# Side-chain changes in a minibinder for a stress responsive A/B barrel domain protein

The target is the stress responsive A/B barrel domain protein from Planctomycetia.

Target sequence: MKNRSRQITIAAALFAAFVVAIQYSDRPHAEEKESGSMIVHDVYFTLKDDSAQEQQRLVDACKKYLQDHPGVVFFAAGLRVPDFKREVNDQNFHVGLHVIFDSRKAHDDYQVAPKHLQFIEECKGNWDKVRVFDTVAEK

Starting binder sequence: QYHFHNTEEFYKRARQLLKRAQKLLKKLKKAGKEKTKDYKIIKKLIKALKNPDPKNKEYFFLLYI

Backbone model:
């Protein structure tokens, strides 16, 4: 009875230590998952002055200010494709901005970066409607 | 069109970015960059985030774009 109780306690401790060791061996994956979890930041702008010149000016500003931020692993900015008018093609934007960050930290650092703030200050006066879609991208 | 339905989340986000902006400002100051345009811009952001207004569309830009 004492020997069986001690064996059960020892086995439970070894099993718990083994489970903890397996979980801690996978702890680099938890940190790695968080650092490797990507954020897809998609922004669609409608402009007050929607002239071709102003649309291109916003595209150029996106490239000038936003593409070089640390942790950006994909960047694209451009106009709505003019001849894609299928029923499922939303027509209610002029410029698309697409940024993929390698981590939540990179996304949050981007939000307070001086160049990001310069972009907003330079461009916000012509923004009519802005829609933001943030996705946790799985690897 | 976007609208702020939950002002608790708005103020939470403003506090998160304020904390991060203050951290960045300290780094710039320690690096001797207090006279740079970047430093002045971050000070302006910090001032704005200390008084966030959920009825002001420009705060949506600061917090979420």
């Amino acid at each position: 009875m004492k020997n069986r109780s001690r064996q059960i306690t020892i086995a439970a401790a070894l099993f718990a230590a083994f489970v903890v060791a397996i979980q801690y061996s996978d702890r680099p994956h938890a940190e790695e998952k968080e650092s490797g979890s990507m954020i897809v930041h998609d922004v669609y702008f409608t402009l007050k002055d929607d002239s071709a010149q102003e649309q291109q000016r916003l595209v150029d500003a996106c490239k000038k200010y936003l593409q070089d931020h640390p942790g950006v692993v994909f960047f694209a900015a451009g106009l709505r494709v003019p001849d894609f008018k299928r029923e499922v093609n939303d027509q209610n934007f002029h410029v698309g901005l697409h940024v993929i960050f390698d981590s939540r930290k990179a996304h949050d650092d981007y939000q307070v970066a001086p160049k990001h703030l310069q972009f907003i200050e330079e461009c916000k006066g012509n923004w009519d409607k802005v829609r933001v879609f943030d996705t946790v991208a799985e690897k | 069109q976007y609208h702020f339905h939950n002002t608790e989340e708005f103020y939470k986000r403003a506090r998160q970015l304020l904390k991060r902006a203050q951290k960045l400002l300290k780094k710039l100051k320690k690096a001797g960059k207090e006279k740079t345009k970047d430093y002045k811009i971050i000070k302006k952001l910090i001032k704005a985030l200390k008084n966030p207004d959920p009825k002001n569309k420009e705060y949506f830009f600061l917090l979420y774009i």

Every structure and outcome here comes from computational prediction, with no laboratory measurement behind it.

## Ile65 to Val

In silico, changing the binder's Ile65 to Val should raise affinity for the target. At this C-terminal position, both residues lie against the target's Trp127 and Val130 and form backbone hydrogen bonds to its His41 and Gln111. Valine gives up a bond to the target's His116 but reaches its Phe45, while the binder's Phe61 gains contact with Val130. The shorter side chain may settle more easily into this largely nonpolar site. The variant becomes the reference, the best design so far, on which further changes are made.

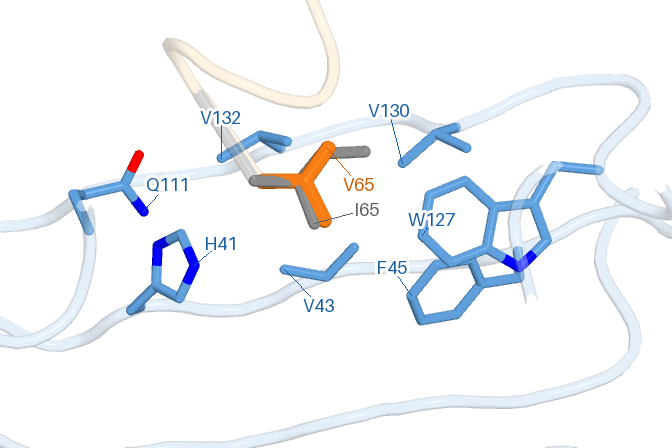
Ile65 to Val near the target's His41, Phe45, Trp127 and Val130, with the old side chain gray, the new one orange and target residues blue. Here and below, any dashes link polar atoms that lie close in one sampled model; the text goes by what most predictions agree on, which may be fewer bonds.

## Lys57 to Glu

Introduced into the binder's third helix, Lys57 to Glu is predicted to be neutral for binding. The lysine sits near the like-charged Lys48 of the target, but glutamate finds no lasting partner, so that repulsion probably matters little. Lys57 stays.

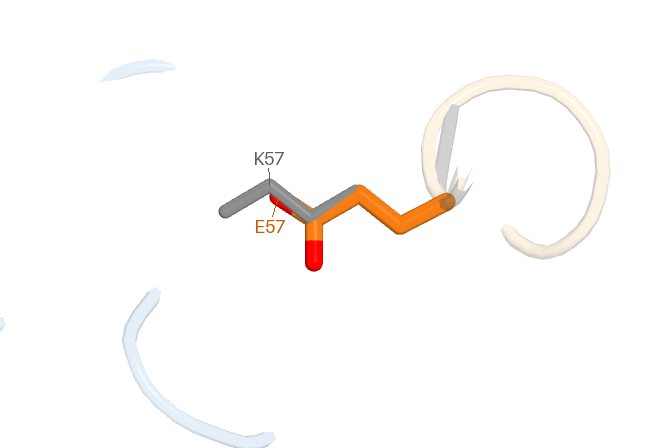
Lys57 to Glu, with the old binder laid onto the new pose and no target residue near enough to draw.

## Leu17 to Ala and Leu24 to Val

In the variant with Leu17 to Ala and Leu24 to Val, predicted binding is far weaker than in the reference. In the binder's first helix, Leu17 rests on the target's Gln111 and Val112, whereas alanine only grazes Val112. Position 24 makes marginal contact either way. The binder's Arg13 also loses its salt bridge to the target's Asp108, and new polar contacts from the second helix do not compensate. Lost nonpolar coverage is a plausible cause, although the two changes cannot be separated. Neither is kept.

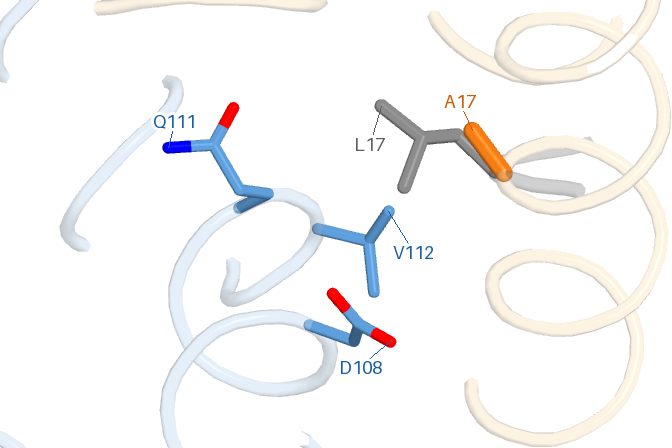
Leu17 to Ala beside the target's Asp108, Gln111 and Val112.

## Arg13 to Tyr and Arg20 to Tyr

Change Arg13 to Tyr and Arg20 to Tyr, and the result is a steep decline in predicted binding. Both first-helix arginines form salt bridges with the target's Asp108, and Arg20 also pairs with its Asp109. Tyrosines cannot supply the positive charge that suits this acidic patch. The variant has no reliable modelled placement and is discarded.

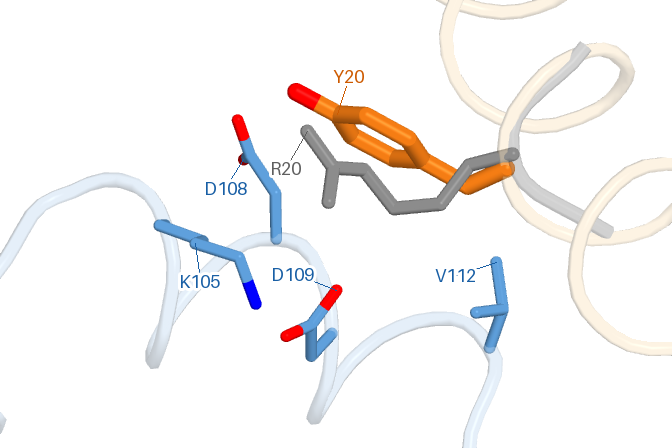
Arg20 to Tyr near the target's Asp108, Asp109 and Val112, with the variant laid onto the reference's pose.

## Leu62 to Tyr

Following Leu62 to Tyr, the target is expected to be bound less well than by the reference. This third-helix leucine only brushes the target. Tyrosine lies against the target's Leu117 and Ile120 and hydrogen-bonds to its Glu121 and Lys124, but the binder's Arg13 loses Asp108 and its Ala21 loses Val112. The larger ring seems to gain local contacts at the first helix's expense, and Leu62 stays.

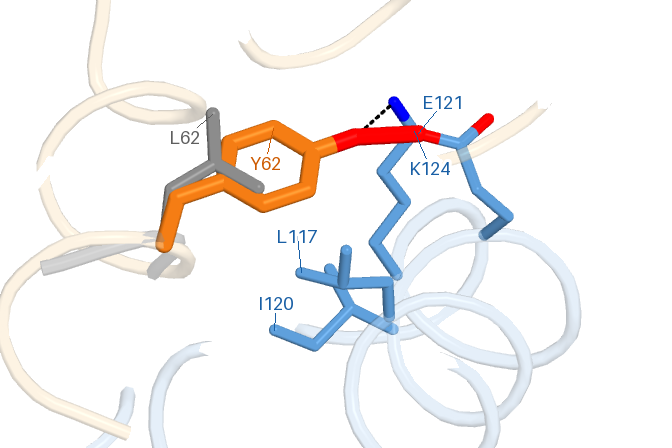
Leu62 to Tyr among the target's Leu117, Ile120, Glu121 and Lys124.

## Phe61 to Ala and Val65 to Ile

The computed verdict on Phe61 to Ala with Val65 to Ile is that they destabilize binding. The binder's Phe61, in the third helix, covers the target's Lys124, Trp127 and Val130, while alanine meets only Ile120. Ile65 adds backbone hydrogen bonds, yet it undoes the earlier favorable change, so the loss cannot be assigned to alanine alone. Both are dropped.

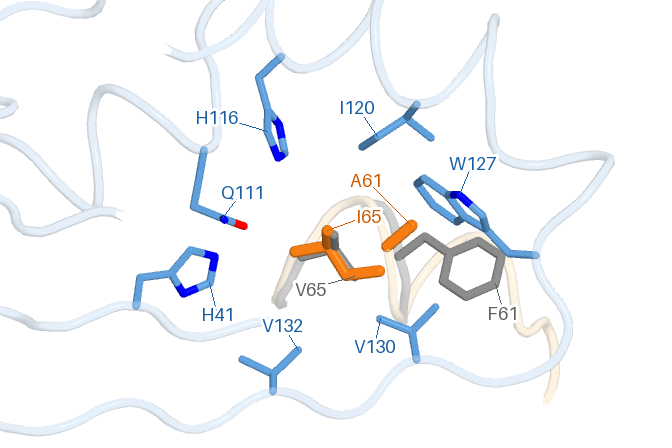
Phe61 to Ala and Val65 to Ile near the target's His41, Ile120, Trp127 and Val130.

## Arg20 to Phe and Leu62 to Ala

In silico, Arg20 to Phe with Leu62 to Ala should sharply lower affinity. Phenylalanine cannot reproduce the arginine's salt bridges to the target's Asp108 and Asp109, and alanine trims a residue that had only light contact. With no trustworthy pose, their separate effects remain unknown, and neither is kept.

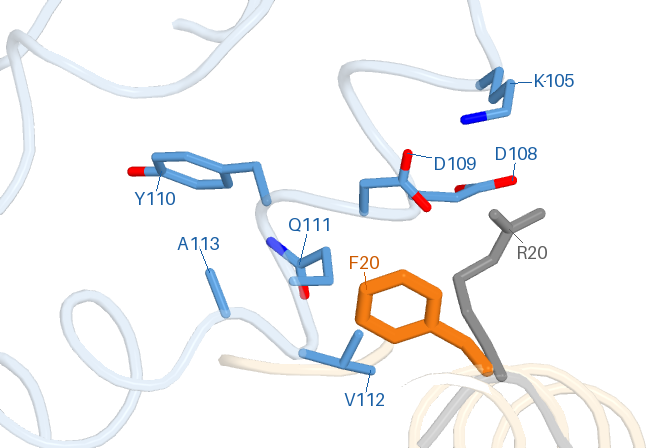
Arg20 to Phe by the target's Asp108, Asp109 and Val112, with the variant laid onto the reference's pose.

## Arg13 to Glu

Introduced alone, Arg13 to Glu is a predicted setback for binding. Glutamate holds no stable target contact in place of the bridge to Asp108, and the binder's Arg20 loses both of its salt bridges too. New contacts elsewhere, including hydrogen bonds to the target's Gln111, do not make up the difference. Arg13 stays, and its positive charge appears to help position the first helix.

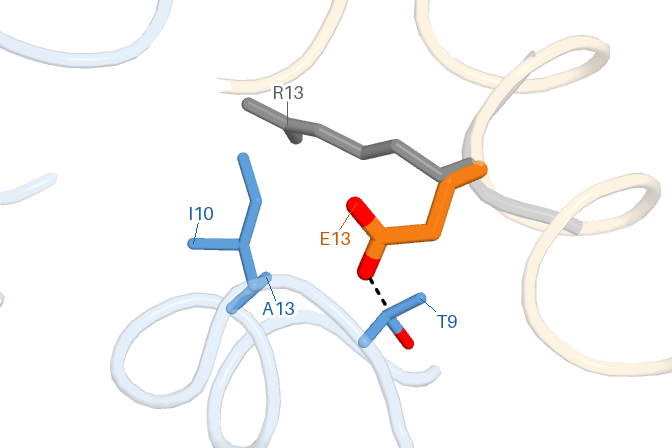
Arg13 to Glu, with the old binder laid onto the new pose and the target's Thr9, Ile10 and Ala13 drawn.

## Phe61 to Met

In the Phe61 to Met variant, modelled binding is about as strong as in the reference. Methionine keeps contact with the target's Trp127 while giving up Lys124 and Val130, which suggests that an aromatic ring is dispensable here. The reference is unchanged.

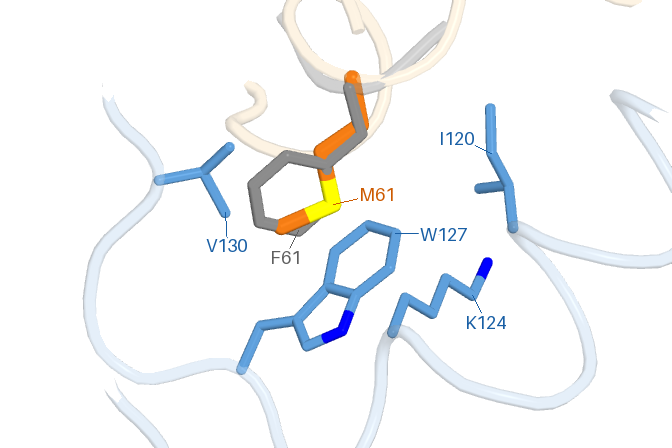
Phe61 to Met near the target's Ile120, Lys124, Trp127 and Val130.

## Arg13 to Asn and Asp38 to Met

Combine Arg13 to Asn with Asp38 to Met, and predicted binding falls steeply. Asparagine lacks the charge for a salt bridge to the target's Asp108, and methionine replaces a second-helix aspartate that rests on the target's Pro114. No dependable pose emerges to show which matters more, and both are discarded.

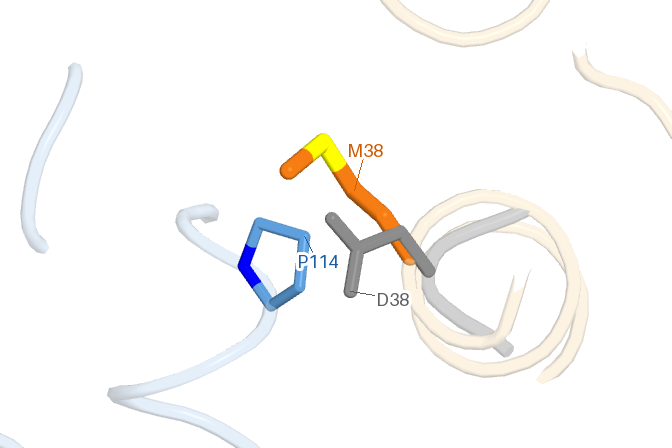
Asp38 to Met beside the target's Pro114, with the variant laid onto the reference's pose.

## Asp38 to Val

Following Asp38 to Val, the target is expected to be bound far less well, and the binder's placement becomes uncertain. The aspartate's contact with the target's Pro114 does not explain so large an effect, since valine could also lie against a proline. The binder may need a polar residue here to support its own helix. Asp38 stays.

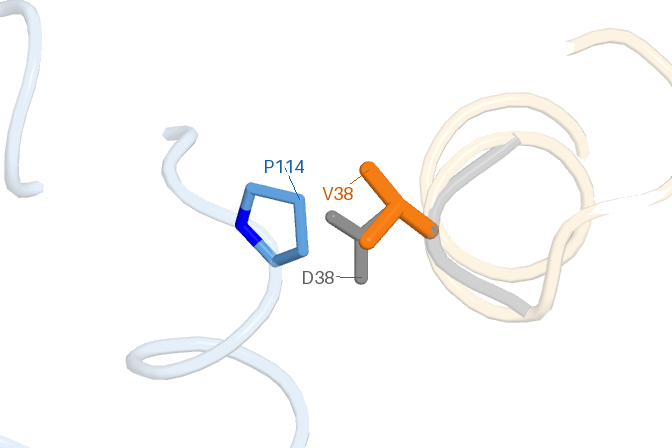
Asp38 to Val beside the target's Pro114, with the variant laid onto the reference's pose.

## Leu17 to Val and Ala21 to Phe

The computed verdict on Leu17 to Val with Ala21 to Phe is strong destabilization of binding. In the reference, both binder residues press on the target's Val112. Valine may fall short of it and phenylalanine may crowd it, but there is no credible pose in which to check either idea. Neither is kept.

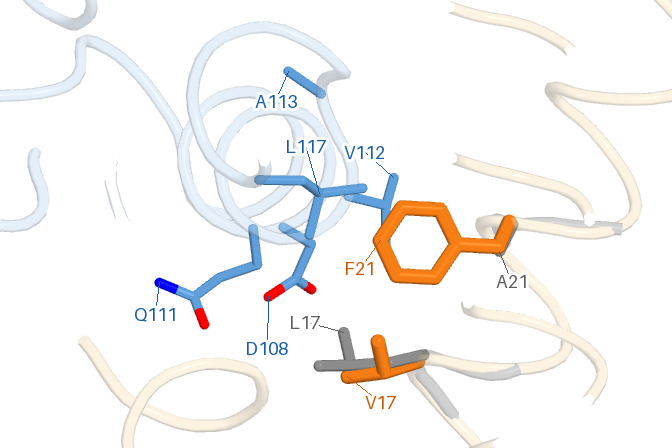
Leu17 to Val and Ala21 to Phe around the target's Gln111 and Val112, with the variant laid onto the reference's pose.

## Arg20 to Tyr and Leu62 to Phe

In silico, Arg20 to Tyr with Leu62 to Phe should greatly lower affinity. Tyr20 touches the target's Val112 but neither aspartate, while Phe62 lies against the target's Leu117, Ile120 and Glu121. The binder's Ala21 and Leu45 both lose Val112. As with Tyr62, a ring at position 62 accompanies poorer coverage of that valine, although Tyr20 may contribute. Both changes are dropped.

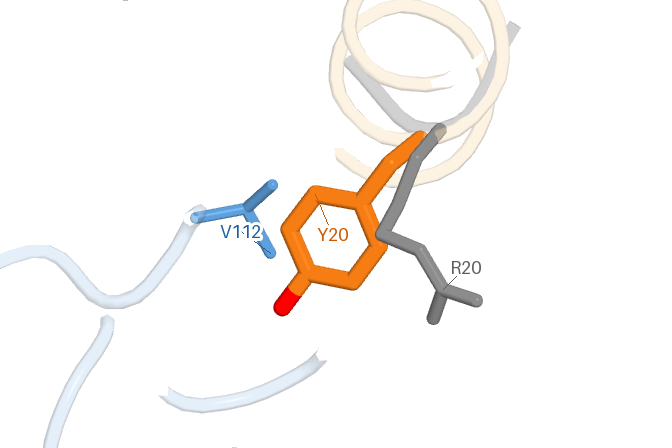
Arg20 to Tyr near the target's Val112, with the old binder laid onto the new pose.

## Arg20 to Lys and Phe61 to Val

Introduced together, Arg20 to Lys and Phe61 to Val are a predicted improvement for binding. Lysine keeps contact with the target's Asp108 and Val112 and the bridge to Asp109. It gives up the bridge to Asp108 but avoids arginine's closeness to the target's positive Lys105. Val61 meets the target's Ile120 and Trp127. The binder shifts, and its Leu62 backbone gains a hydrogen bond to the target's Gln111. The smaller side chains may allow better seating, though neither can be credited alone. This variant becomes the reference.

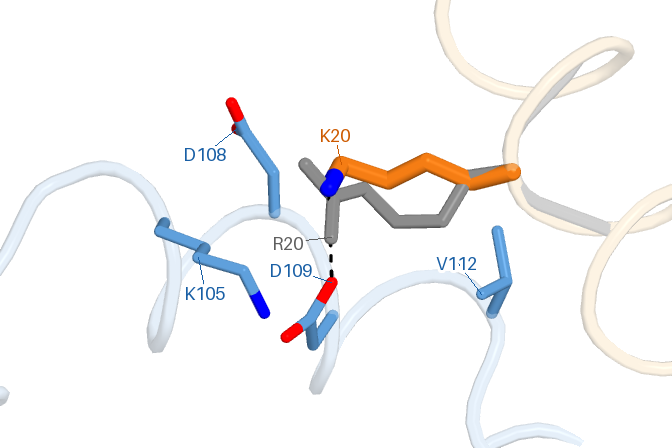
Arg20 to Lys near the target's Lys105, Asp108, Asp109 and Val112, with the old binder laid onto the new pose.

## Glu9 to Gln

In the Glu9 to Gln variant, predicted binding roughly matches the reference. The pose moves, but neither residue at this first-helix position holds a target contact, which may explain why its charge matters little. Glu9 stays.

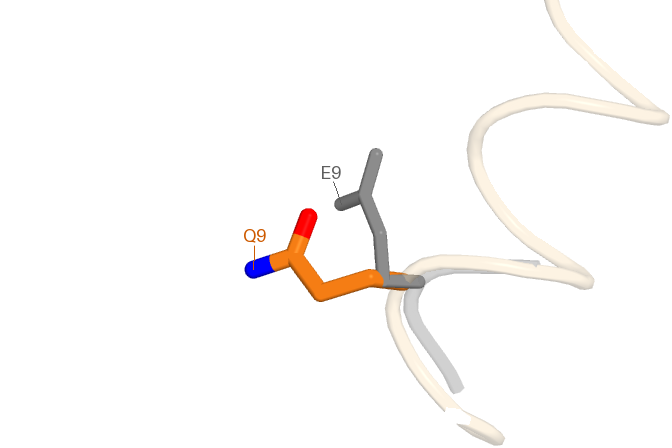
Glu9 to Gln, with no target residue near enough to draw.

## Lys20 to Ile and Ile42 to Val

Change Lys20 to Ile and Ile42 to Val, and predicted binding improves. Isoleucine gives up the bridge to the target's Asp109 but still lies against Asp108 and Val112. In the second helix, Val42 retains contact with the target's Pro114, and the pose shifts again. Position 20 evidently needs no charge in this setting, so the earlier aromatic variants may have suffered from shape or from their accompanying changes. The pair enters the reference with its individual contributions unresolved.

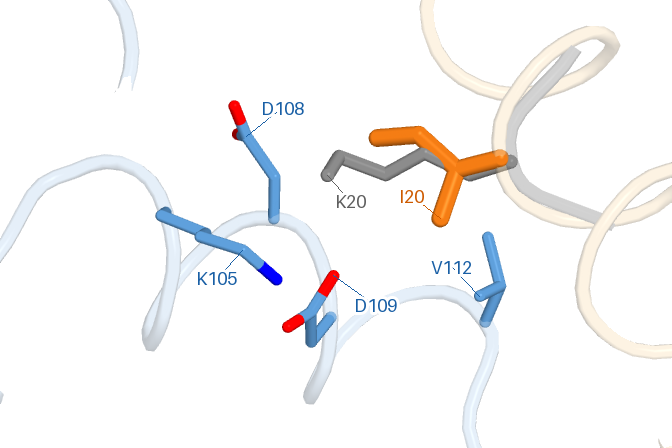
Lys20 to Ile near the target's Lys105, Asp108, Asp109 and Val112.

## Arg13 to Gln and Leu45 to Met

Following Arg13 to Gln and Leu45 to Met, the target is expected to be bound far less well than by the reference. In the second helix, methionine preserves leucine's contacts with the target's Val112 and Leu117. Gln13, however, finds no stable partner, and hydrogen bonds disappear between the binder's Gln16 and the target's Asp108, and between its Leu62 and the target's Gln111. Loss of the Arg13 salt bridge is the likelier cause, though it is not isolated here. Neither change is kept.

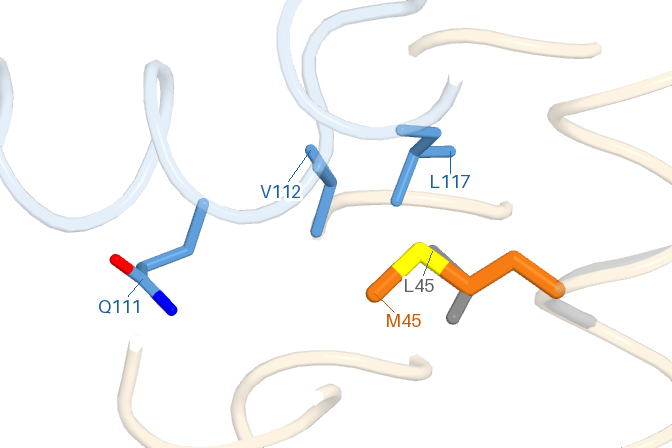
Leu45 to Met near the target's Gln111, Val112 and Leu117.

## The resulting design

The best design carries Arg20 to Ile, Ile42 to Val, Phe61 to Val and Ile65 to Val. It is predicted to bind far better than the starting binder, with a confidently modelled interface.

Final binder sequence: QYHFHNTEEFYKRARQLLKIAQKLLKKLKKAGKEKTKDYKIVKKLIKALKNPDPKNKEYFVLLYV

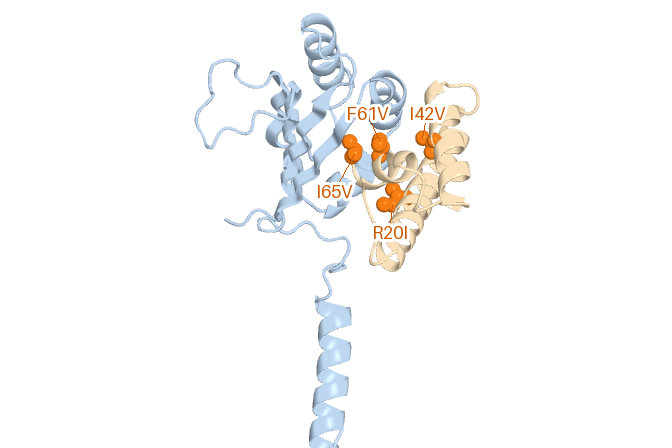
The final complex, with the target pale blue, the binder pale orange and side chains that differ from the start as orange spheres.

## What the target wants from a binder

The predictions favor close aliphatic packing along the target's helical surface. The binder's Leu17, Ile20, Ala21 and Leu45 surround the target's Val112, and its Leu24, Ile41 and Val42 cover Pro114. Toward the C terminus, compact valines serve well: Val61 against the target's Ile120 and Trp127, and Val65 against Trp127 and Val130. Backbone hydrogen bonds from the binder's Leu62 and Val65 reach the target's Gln111 and His41, respectively.

Around this core, the predictions favor arginine at binder position 13, which joins Gln16 in engaging the target's Asp108, and aspartate at 38, which hydrogen-bonds to the target's Gln118. The binder's Lys44 and Glu58 pair with the target's Glu121 and Lys124, although neither was varied.

The changes to avoid are replacing Arg13, putting a nonpolar residue at 38 and placing a ring at 62. Shortening Leu17 and adding rings at 20 or 21 also look unfavorable, though these appear only in combinations. The charge changes at positions 9 and 57, which make little or no contact, offer no predicted gain.